# Predicted effects of mutations in an antibody Fv against the energy transducer TonB

The target is the energy transducer TonB from a Thermoanaerobaculia bacterium, possibly one domain of it.

Target sequence: MARRMKIEGTVELSLLVDETGKVLDVRLDKGVQQNVGINEAATQAARTAKFNPATKDGVRVKMWYRLTIPFRL

Starting binder, VH then VL, each numbered sequentially from its first residue: VH: QVQLVQSGAEVKKPGSSVKVSCKASGGSFSFYLISWVRQAPGQGLEWMGGIIPISGYTNYAQKFQGRVTITADESTSTAYMELSSLRSEDTAVYYCARGPLIDNLRGALDVWGQGTMVTVSS VL: QSVLTQPPSVSGAPGQRVTISCTGGNSDIGAGNSIHWYQQLPGAAPKLLIYGEDERPSGVPDRFSGSQSGTSASLAITGLQADDEADYYCQSSDSSGLHVFFGGGTQLTVL

Here is the predicted structure of the unmutated complex.
Amino acid sequence: MARRMKIEGTVELSLLVDETGKVLDVRLDKGVQQNVGINEAATQAARTAKFNPATKDGVRVKMWYRLTIPFRL
Amino acid sequence: QVQLVQSGAEVKKPGSSVKVSCKASGGSFSFYLISWVRQAPGQGLEWMGGIIPISGYTNYAQKFQGRVTITADESTSTAYMELSSLRSEDTAVYYCARGPLIDNLRGALDVWGQGTMVTVSS
Amino acid sequence: QSVLTQPPSVSGAPGQRVTISCTGGNSDIGAGNSIHWYQQLPGAAPKLLIYGEDERPSGVPDRFSGSQSGTSASLAITGLQADDEADYYCQSSDSSGLHVFFGGGTQLTVL
Repeated sequence: MARRMKIEGTVELSLLVDETGKVLDVRLDKGVQQNVGINEAATQAARTAKFNPATKDGVRVKMWYRLTIPFRL
Repeated sequence: QVQLVQSGAEVKKPGSSVKVSCKASGGSFSFYLISWVRQAPGQGLEWMGGIIPISGYTNYAQKFQGRVTITADESTSTAYMELSSLRSEDTAVYYCARGPLIDNLRGALDVWGQGTMVTVSS
Repeated sequence: QSVLTQPPSVSGAPGQRVTISCTGGNSDIGAGNSIHWYQQLPGAAPKLLIYGEDERPSGVPDRFSGSQSGTSASLAITGLQADDEADYYCQSSDSSGLHVFFGGGTQLTVL
């Protein structure tokens, strides 16, 4: 029962996303304590991911985003 | 450029289950909330639940808790929704939709599948 | 409970301005939760029209705009066109952004 509700931590990343949606930089702002493998996996996956670029006044811009992901062990 | 393509229409009998697929192409899958939203004929949109594929995190609307199971297969970029113990009022179009987890779009559903009609009749 | 209330229908003539309201409780709108808007053309899937209260995705004309004040949000459509005839939904989420709920929808008729 308790394992089905399995949210044991949250990973927070800062992502620099360019005008094409490519991730240029990833910074780990908060990781899950006692499981460095999850933090590393999320960071590496984010480096290869592609996100919709930000827009400002209808124009695509480079921007830092915060990405917050609940994980369970 | 990203598209969500769903499996085809289904006709089911009461008491059975249905499993609908949603394949993402042309864009990222793993770092999104993949939601399932249904719409009965002539009715509004009703969120059923969602999954974050990278983490396996699932969340379900209370109405569907115990009857819906949402899964994802990252290797095929495909999410699945299975609804069990079907009743006639489950007749609806079932949409998958993705929601970015980045803070300015968090909570929105920016790309939608074409919908899958599920008809439950005796 | 989380309930977003929209008028069942609104109408307008071509070229006019119409607004569609979305009203919720303090935990739904007024506590910093953003409202998103969707257009559903007849026979089509919904399409994101406004996010984060007032932001437009690429490709959405600026005659669509959103606003939010207190426990209410509003979608405005100026320069109304026949192609705007559709159902419009507001949507919010809980504070995590991971539990989603929709308003009942508003049918826009262009006369």

All structures and binding changes reported here are computed with a prediction model; none is measured in the laboratory.

1. The first variant carries VH I52T/L101I/I102M/A108P. In the starting binder, the incumbent, I52 (CDR-H2) packs against target P70. In CDR-H3, L101 lies against L67, I102 sits on F51 and Y65, and A108 has no lasting contact. The binder with these mutations is predicted to bind the target less avidly than the incumbent, which stays. The model places none of the four new residues dependably. Threonine's polarity may suit P70 less well than isoleucine, but the mutations are not separated.

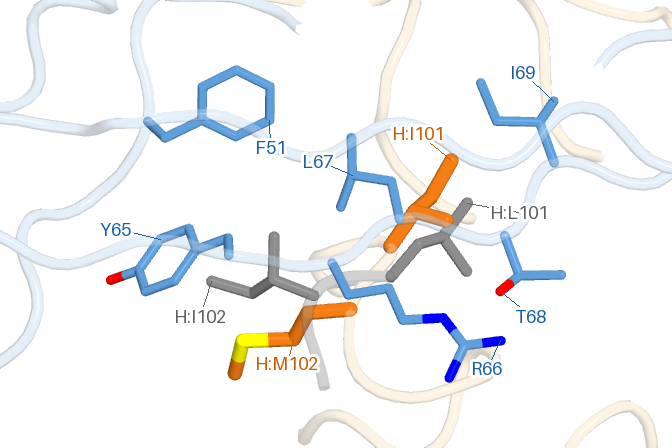
Close-up of VH L101I and I102M with target residues F51, Y65, R66, L67, T68 and I69; the old side chains are gray, the new ones orange and the target's residues blue. Only one of the repeated predictions is pictured each time, with dashes for its possible hydrogen bonds; only those that persist from model to model count as bonds in the text.

2. The next variant carries VH S28G/R98Y. The side chain of S28 (CDR-H1) hydrogen-bonds to the backbone of target K50, while R98 (CDR-H3) only grazes N52. For the binder carrying both mutations, the predicted association with the target is about on par with the incumbent, which stays. G28 makes only slight contact with T48 and A49, Y98 finds no steady partner, and the pose shifts, with L101 leaving L67. Glycine has no side chain to replace the serine bond, so that bond is probably not decisive here.

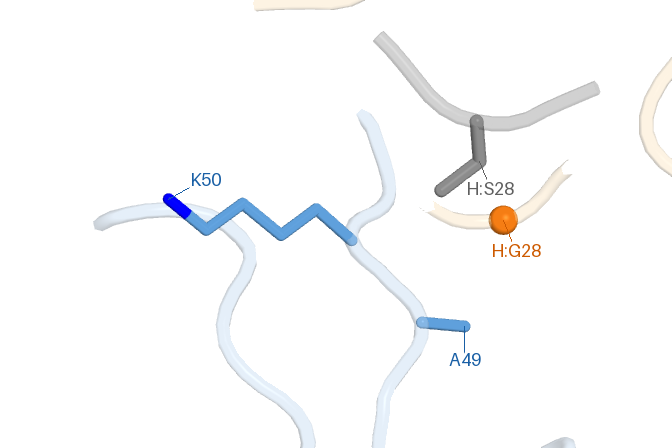
Close-up of VH S28G with target residues A49 and K50.

3. This variant carries VH S55R/I102F. S55 (CDR-H2) packs on target F71, and its side chain hydrogen-bonds to the backbone of P70; I102 packs on F51 and Y65. The effect of S55R/I102F on predicted binding is strongly detrimental, and the incumbent stays. Neither new residue has a trustworthy position in the model. Arginine is much larger than serine and may not fit the same space, although I102F could also contribute.

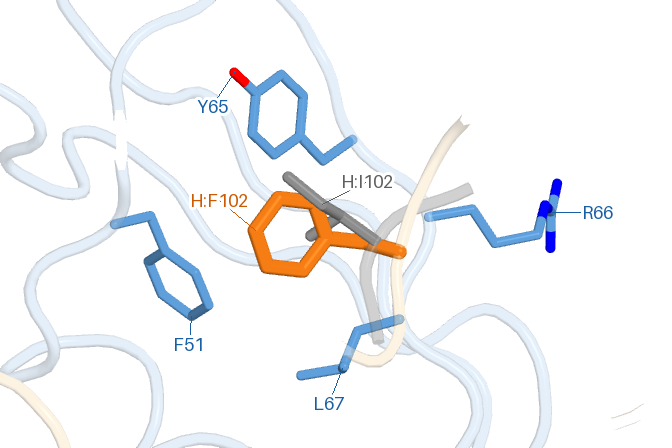
Close-up of VH I102F with target residues F51, Y65, R66 and L67.

4. Here VH Y57D is combined with I102F. Y57 (CDR-H2) packs on target I7 and P70, and I102 again covers F51 and Y65. For the Y57D/I102F variant, predicted affinity for the target falls relative to the incumbent, which stays. The modelled placement of both new residues is unreliable. Aspartate is small and charged, so it probably cannot replace tyrosine's aromatic surface beside I7 and P70; the share due to I102F is unknown.

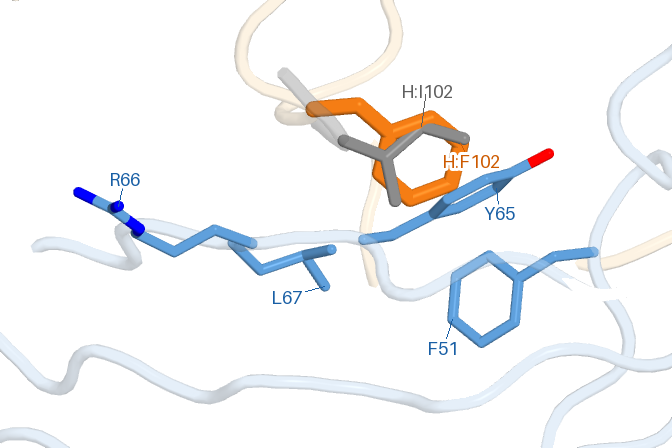
Close-up of VH I102F, from the variant that also carries Y57D, with target residues F51, Y65, R66 and L67.

5. Two neighbors in CDR-H3 change together: VH D103E/N104P. D103 packs on target R66 and pairs with it backbone to backbone, while N104 makes only marginal contact with Y65. The binder with D103E/N104P is expected to bind the target about as avidly as the incumbent, which stays. E103 merely brushes Y65, P104 has no lasting contact, and R106 no longer packs on T68. The contacts do not explain why these losses carry no predicted penalty.

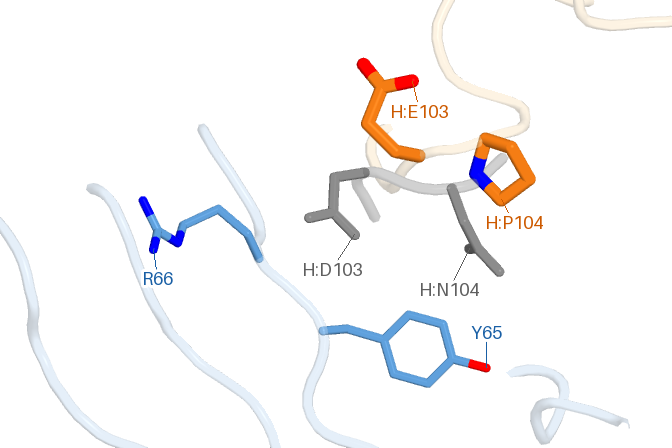
Close-up of VH D103E and N104P with target residues Y65 and R66.

6. In CDR-H2, the variant carries VH G56M/T58V. Both original residues touch target R72 only lightly. For the binder carrying G56M/T58V, the predicted association with the target is about on par with the incumbent, which stays. M56 gains no steady contact, V58 hydrogen-bonds to R72 through its own backbone, and L101 loses its packing on L67. Because the new bond comes from the backbone, it probably does not depend on valine's side chain.

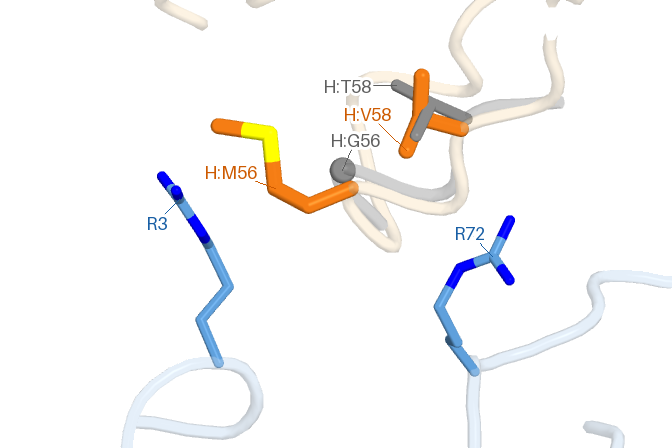
Close-up of VH T58V and G56M with target residues R3 and R72.

7. This variant pairs VH I102D with VL S96D. I102 packs on target F51 and Y65, while VL S96 (CDR-L3) has no steady contact. The effect of the pair on predicted binding is favorable, and the variant becomes the incumbent. D102 keeps only Y65, and VL D96 still has no lasting partner. VH S28 now packs on K50, but I54 leaves I69 and L101 leaves L67. The contacts do not account for the gain, and neither mutation is tested alone.

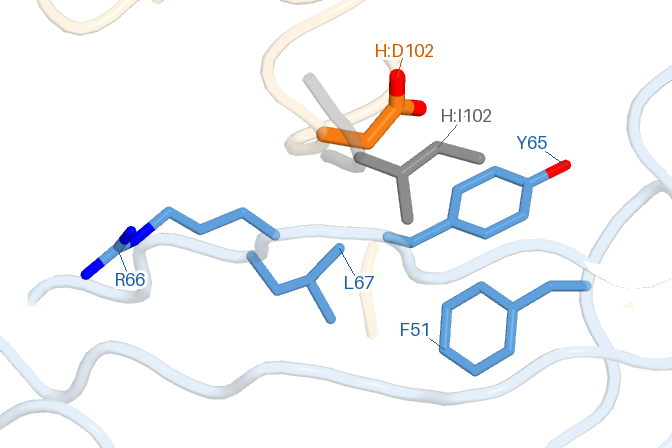
Close-up of VH I102D with target residues F51, Y65, R66 and L67.

8. On the new incumbent, the variant carries VH Y32L/D103W. Y32 (CDR-H1) lightly touches target K50, F51 and N52; D103 packs on R66 and shares a backbone-to-backbone hydrogen bond with it. For the Y32L/D103W variant, predicted affinity for the target falls relative to the incumbent, which stays. L32 has no steady contact, W103 moves onto Y65, and S28 loses both its bond to K50 and its packing there. Tryptophan's bulk may displace the R66 contacts, but Y32L may matter too.

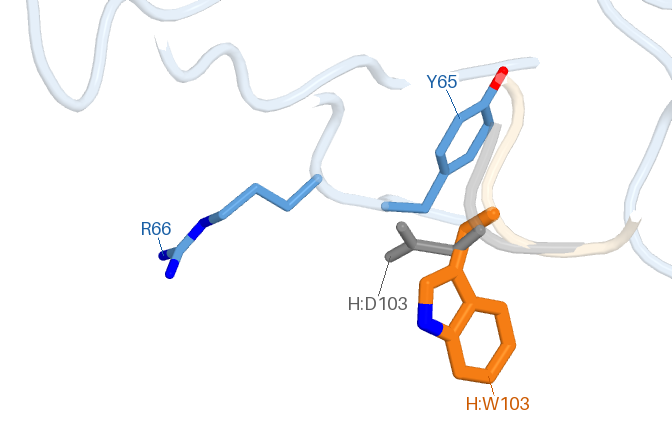
Close-up of VH D103W with target residues Y65 and R66, the old binder laid onto the new pose.

9. Two conservative changes follow: VH I54L/D102E. I54 (CDR-H2) packs on target A45 and D102 on Y65. The binder with I54L/D102E is predicted to bind the target about as avidly as the incumbent, which stays. L54 reaches A42, I69 and F71, E102 remains on Y65, and L101 regains L67, while S28 stops packing on K50. Each swap preserves the side chain's character, greasy at 54 and acidic at 102, which may explain the level result.

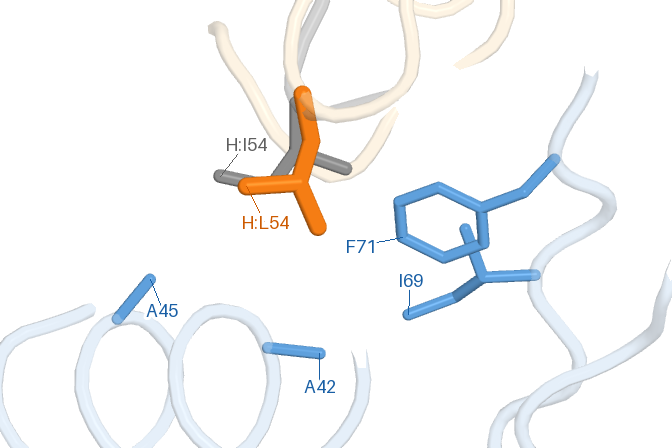
Close-up of VH I54L with target residues A42, A45, I69 and F71.

10. This variant carries VH F31H/L101Y. F31 (CDR-H1) packs on target A45, A46, A49, F51, L67 and I69, a largely greasy surface; L101 lightly touches R66, L67 and T68. For the binder carrying F31H/L101Y, the predicted association with the target is strongly disfavored relative to the incumbent, which stays. Neither replacement is modelled with confidence. Histidine is more polar than phenylalanine and probably suits this surface poorly, though L101Y may also contribute.

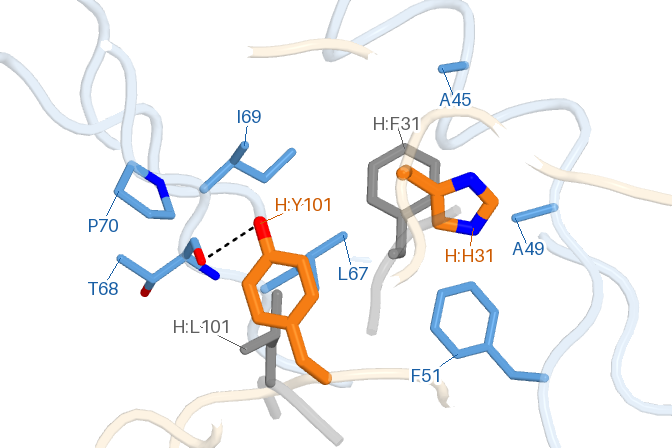
Close-up of VH F31H and L101Y with target residues A45, A49, F51, L67, T68, I69 and P70.

11. Four mutations come together: VH S28F/I52S/G56D and VL L98Y. S28 packs on target K50 and bonds to its backbone, while I52 and VL L98 (CDR-L3) both pack on P70; G56 has no steady contact. The effect of this combination on predicted binding is strongly detrimental, and the incumbent stays. None of the new side chains settles into a reliable position. Serine at 52 offers P70 less greasy surface, a possible cause among four that cannot be separated.

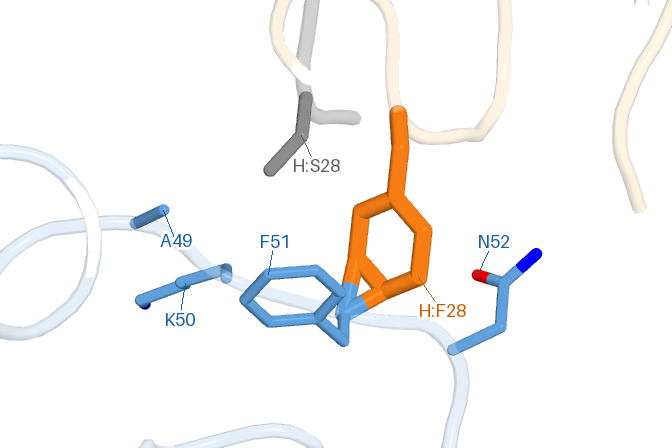
Close-up of VH S28F with target residues A49, K50, F51 and N52.

12. The variant carries VH F31I/D102I, the second restoring the starting residue. F31 packs on target A45, A46, A49, F51, L67 and I69; D102 packs on Y65. For the F31I/D102I variant, predicted affinity for the target rises relative to the incumbent, and the variant takes its place. I31 keeps A45, A46 and I69, and I102 packs on F51 and L67. The pose shifts: S28 exchanges K50 for A49, Y32 packs on F51, and I54 reaches A41. A compact greasy residue at 31 may suit the alanine-rich helix, but D102I could also contribute.

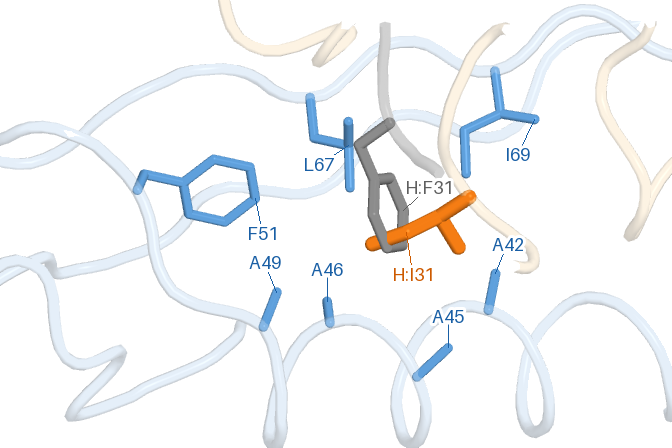
Close-up of VH F31I with target residues A42, A45, A46, A49, F51, L67 and I69.

13. In CDR-H3, the variant carries VH P100V/I102F. P100 packs on target F51, and I102 on F51 and L67. The binder with P100V/I102F is expected to bind the target less avidly than the incumbent, which stays. F102 keeps both contacts of I102, but V100 has none that lasts. The pose shifts, Y32 leaves F51, and the backbone pairings of L101 with T68 and D103 with R66 disappear. Valine leaves the loop more flexible than proline does, which may contribute to those losses.

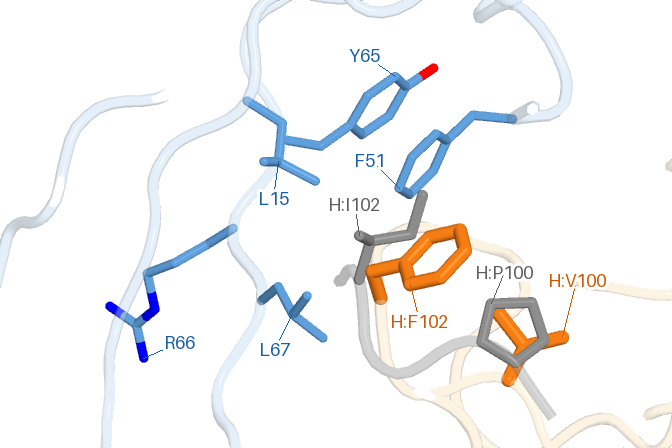
Close-up of VH I102F and P100V with target residues L15, F51, Y65, R66 and L67.

14. This variant pairs VH I31F with VL R56Y. I31 packs on target A45, A46 and I69; VL R56 (CDR-L2) hydrogen-bonds to R60 through its own backbone. For the binder carrying both mutations, the predicted association with the target is strongly disfavored relative to the incumbent, which stays. F31 covers more, adding A42, A49, F51 and L67, and S28, Y32 and D110 gain hydrogen bonds. However, Y56 has no steady contact, Y32 leaves F51, and I54 leaves A41 and A42. Phenylalanine's bulk may crowd I54 off the helix.

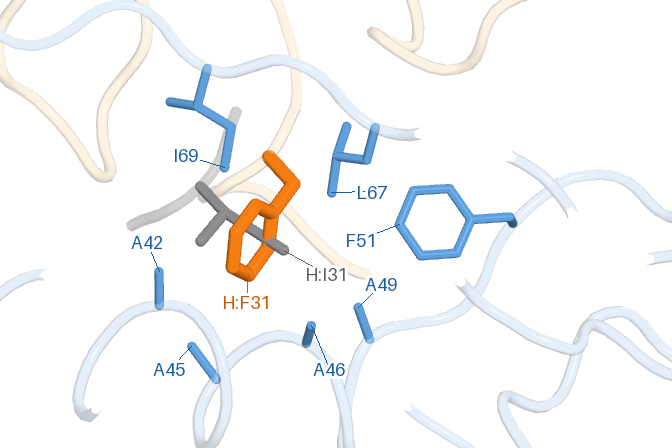
Close-up of VH I31F with target residues A42, A45, A46, A49, F51, L67 and I69.

15. The variant carries VH G99S/D103N/L105G and VL H99L. D103 packs on target R66 and bonds to its backbone through both backbone and side chain. L105 packs on N52, VL H99 grazes M1 and A2, and VH G99 has no steady contact. The effect of these mutations on predicted binding is favorable, and the variant becomes the incumbent. N103 keeps every R66 contact and adds Y65, and VL L99 packs on R4; S99 and G105 have no lasting contact. Y32 now bonds to the K50 backbone, although L101 loses its pairing with T68. Asparagine matches aspartate in size and can still hydrogen-bond, which may explain the retained contacts, but not which mutation helps.

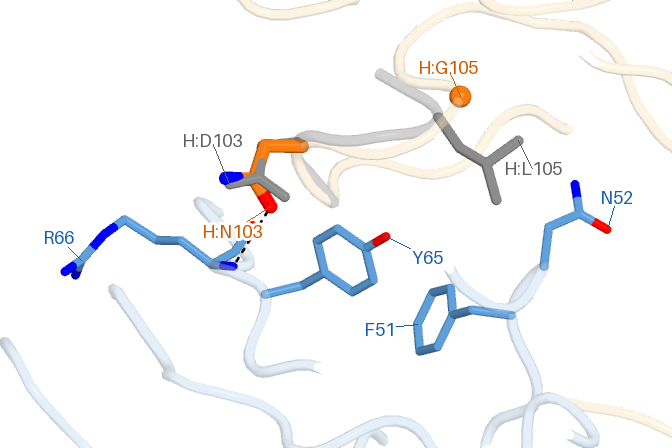
Close-up of VH D103N and L105G with target residues F51, N52, Y65 and R66.

16. This variant carries VH I31F/N103D and VL S93T/L99H. I31 packs on target A45, A46, L67 and I69; N103 packs on Y65 and R66 and holds two bonds to R66. VL L99 packs on R4, and VL S93 has no steady contact. For this variant, predicted affinity for the target falls relative to the incumbent, which stays. F31 adds A49 and F51, D103 keeps all of N103's contacts, T93 gains nothing, and H99 loses R4. The pose shifts, and I54 again leaves A41 and A42, perhaps because phenylalanine is bulkier.

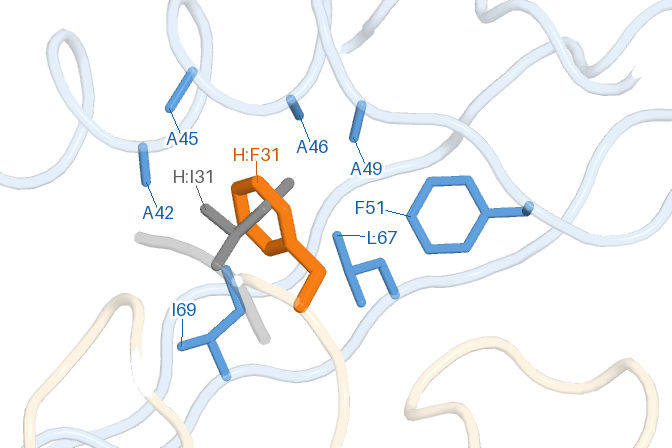
Close-up of VH I31F with target residues A42, A45, A46, A49, F51, L67 and I69.

17. The last variant carries VH S28E/L33T. S28 packs on target A49, and L33 (CDR-H1) has no steady contact. The binder with S28E/L33T is predicted to bind the target about as avidly as the incumbent, which stays. E28 packs on A45 and A49 and hydrogen-bonds to T48, while T33 remains without a lasting contact. The contacts do not explain why the additions bring no predicted gain.

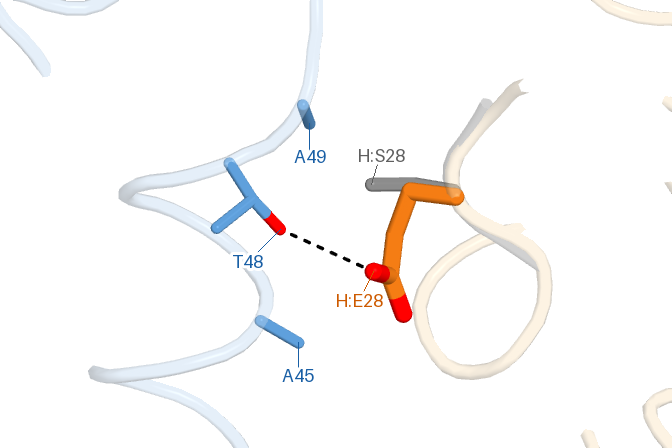
Close-up of VH S28E with target residues A45, T48 and A49.

The best design overall is the variant from paragraph 15, predicted to bind far better than the starting binder. It differs from the start by VH F31I/G99S/D103N/L105G and VL S96D/H99L.

Final binder, VH then VL: VH: QVQLVQSGAEVKKPGSSVKVSCKASGGSFSIYLISWVRQAPGQGLEWMGGIIPISGYTNYAQKFQGRVTITADESTSTAYMELSSLRSEDTAVYYCARSPLINNGRGALDVWGQGTMVTVSS VL: QSVLTQPPSVSGAPGQRVTISCTGGNSDIGAGNSIHWYQQLPGAAPKLLIYGEDERPSGVPDRFSGSQSGTSASLAITGLQADDEADYYCQSSDSDGLLVFFGGGTQLTVL

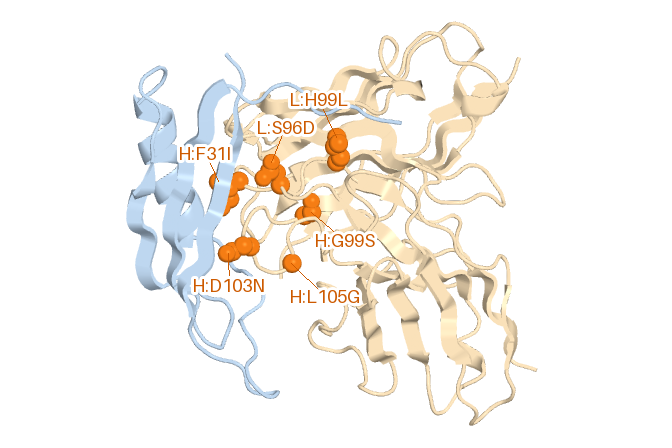
The whole final complex, with the target in pale blue, the binder in pale orange and the side chains that differ from the start as orange spheres.

The predictions favor a binder that sets compact greasy side chains against the target's helix and strand. VH position 31 favors isoleucine: phenylalanine there appears only in weaker variants once the pose has shifted, and histidine in a much weaker one. Position 54 accepts isoleucine or leucine. Isoleucine at 52 and tyrosine at 57 cover P70, and polar replacements at either occur only in weaker combinations.

Polar contacts work best when small and well placed. Serine at VH 55 bonds to the P70 backbone, and arginine there is best avoided. Position 103 favors asparagine or aspartate beside R66; glutamate is tolerated, while tryptophan accompanies a loss. Position 28 tolerates serine, glycine or glutamate.

At VH 102, isoleucine sits among F51, Y65, R66 and L67 in the final design; phenylalanine appears only in weaker variants, though never alone. Proline at 100 is worth keeping. On VL, D94 and D96 form salt bridges with R4 in the final model, and L98 and L99 pack on it, so acidic and greasy side chains both suit that edge. Because most mutations were tested together, these preferences remain provisional.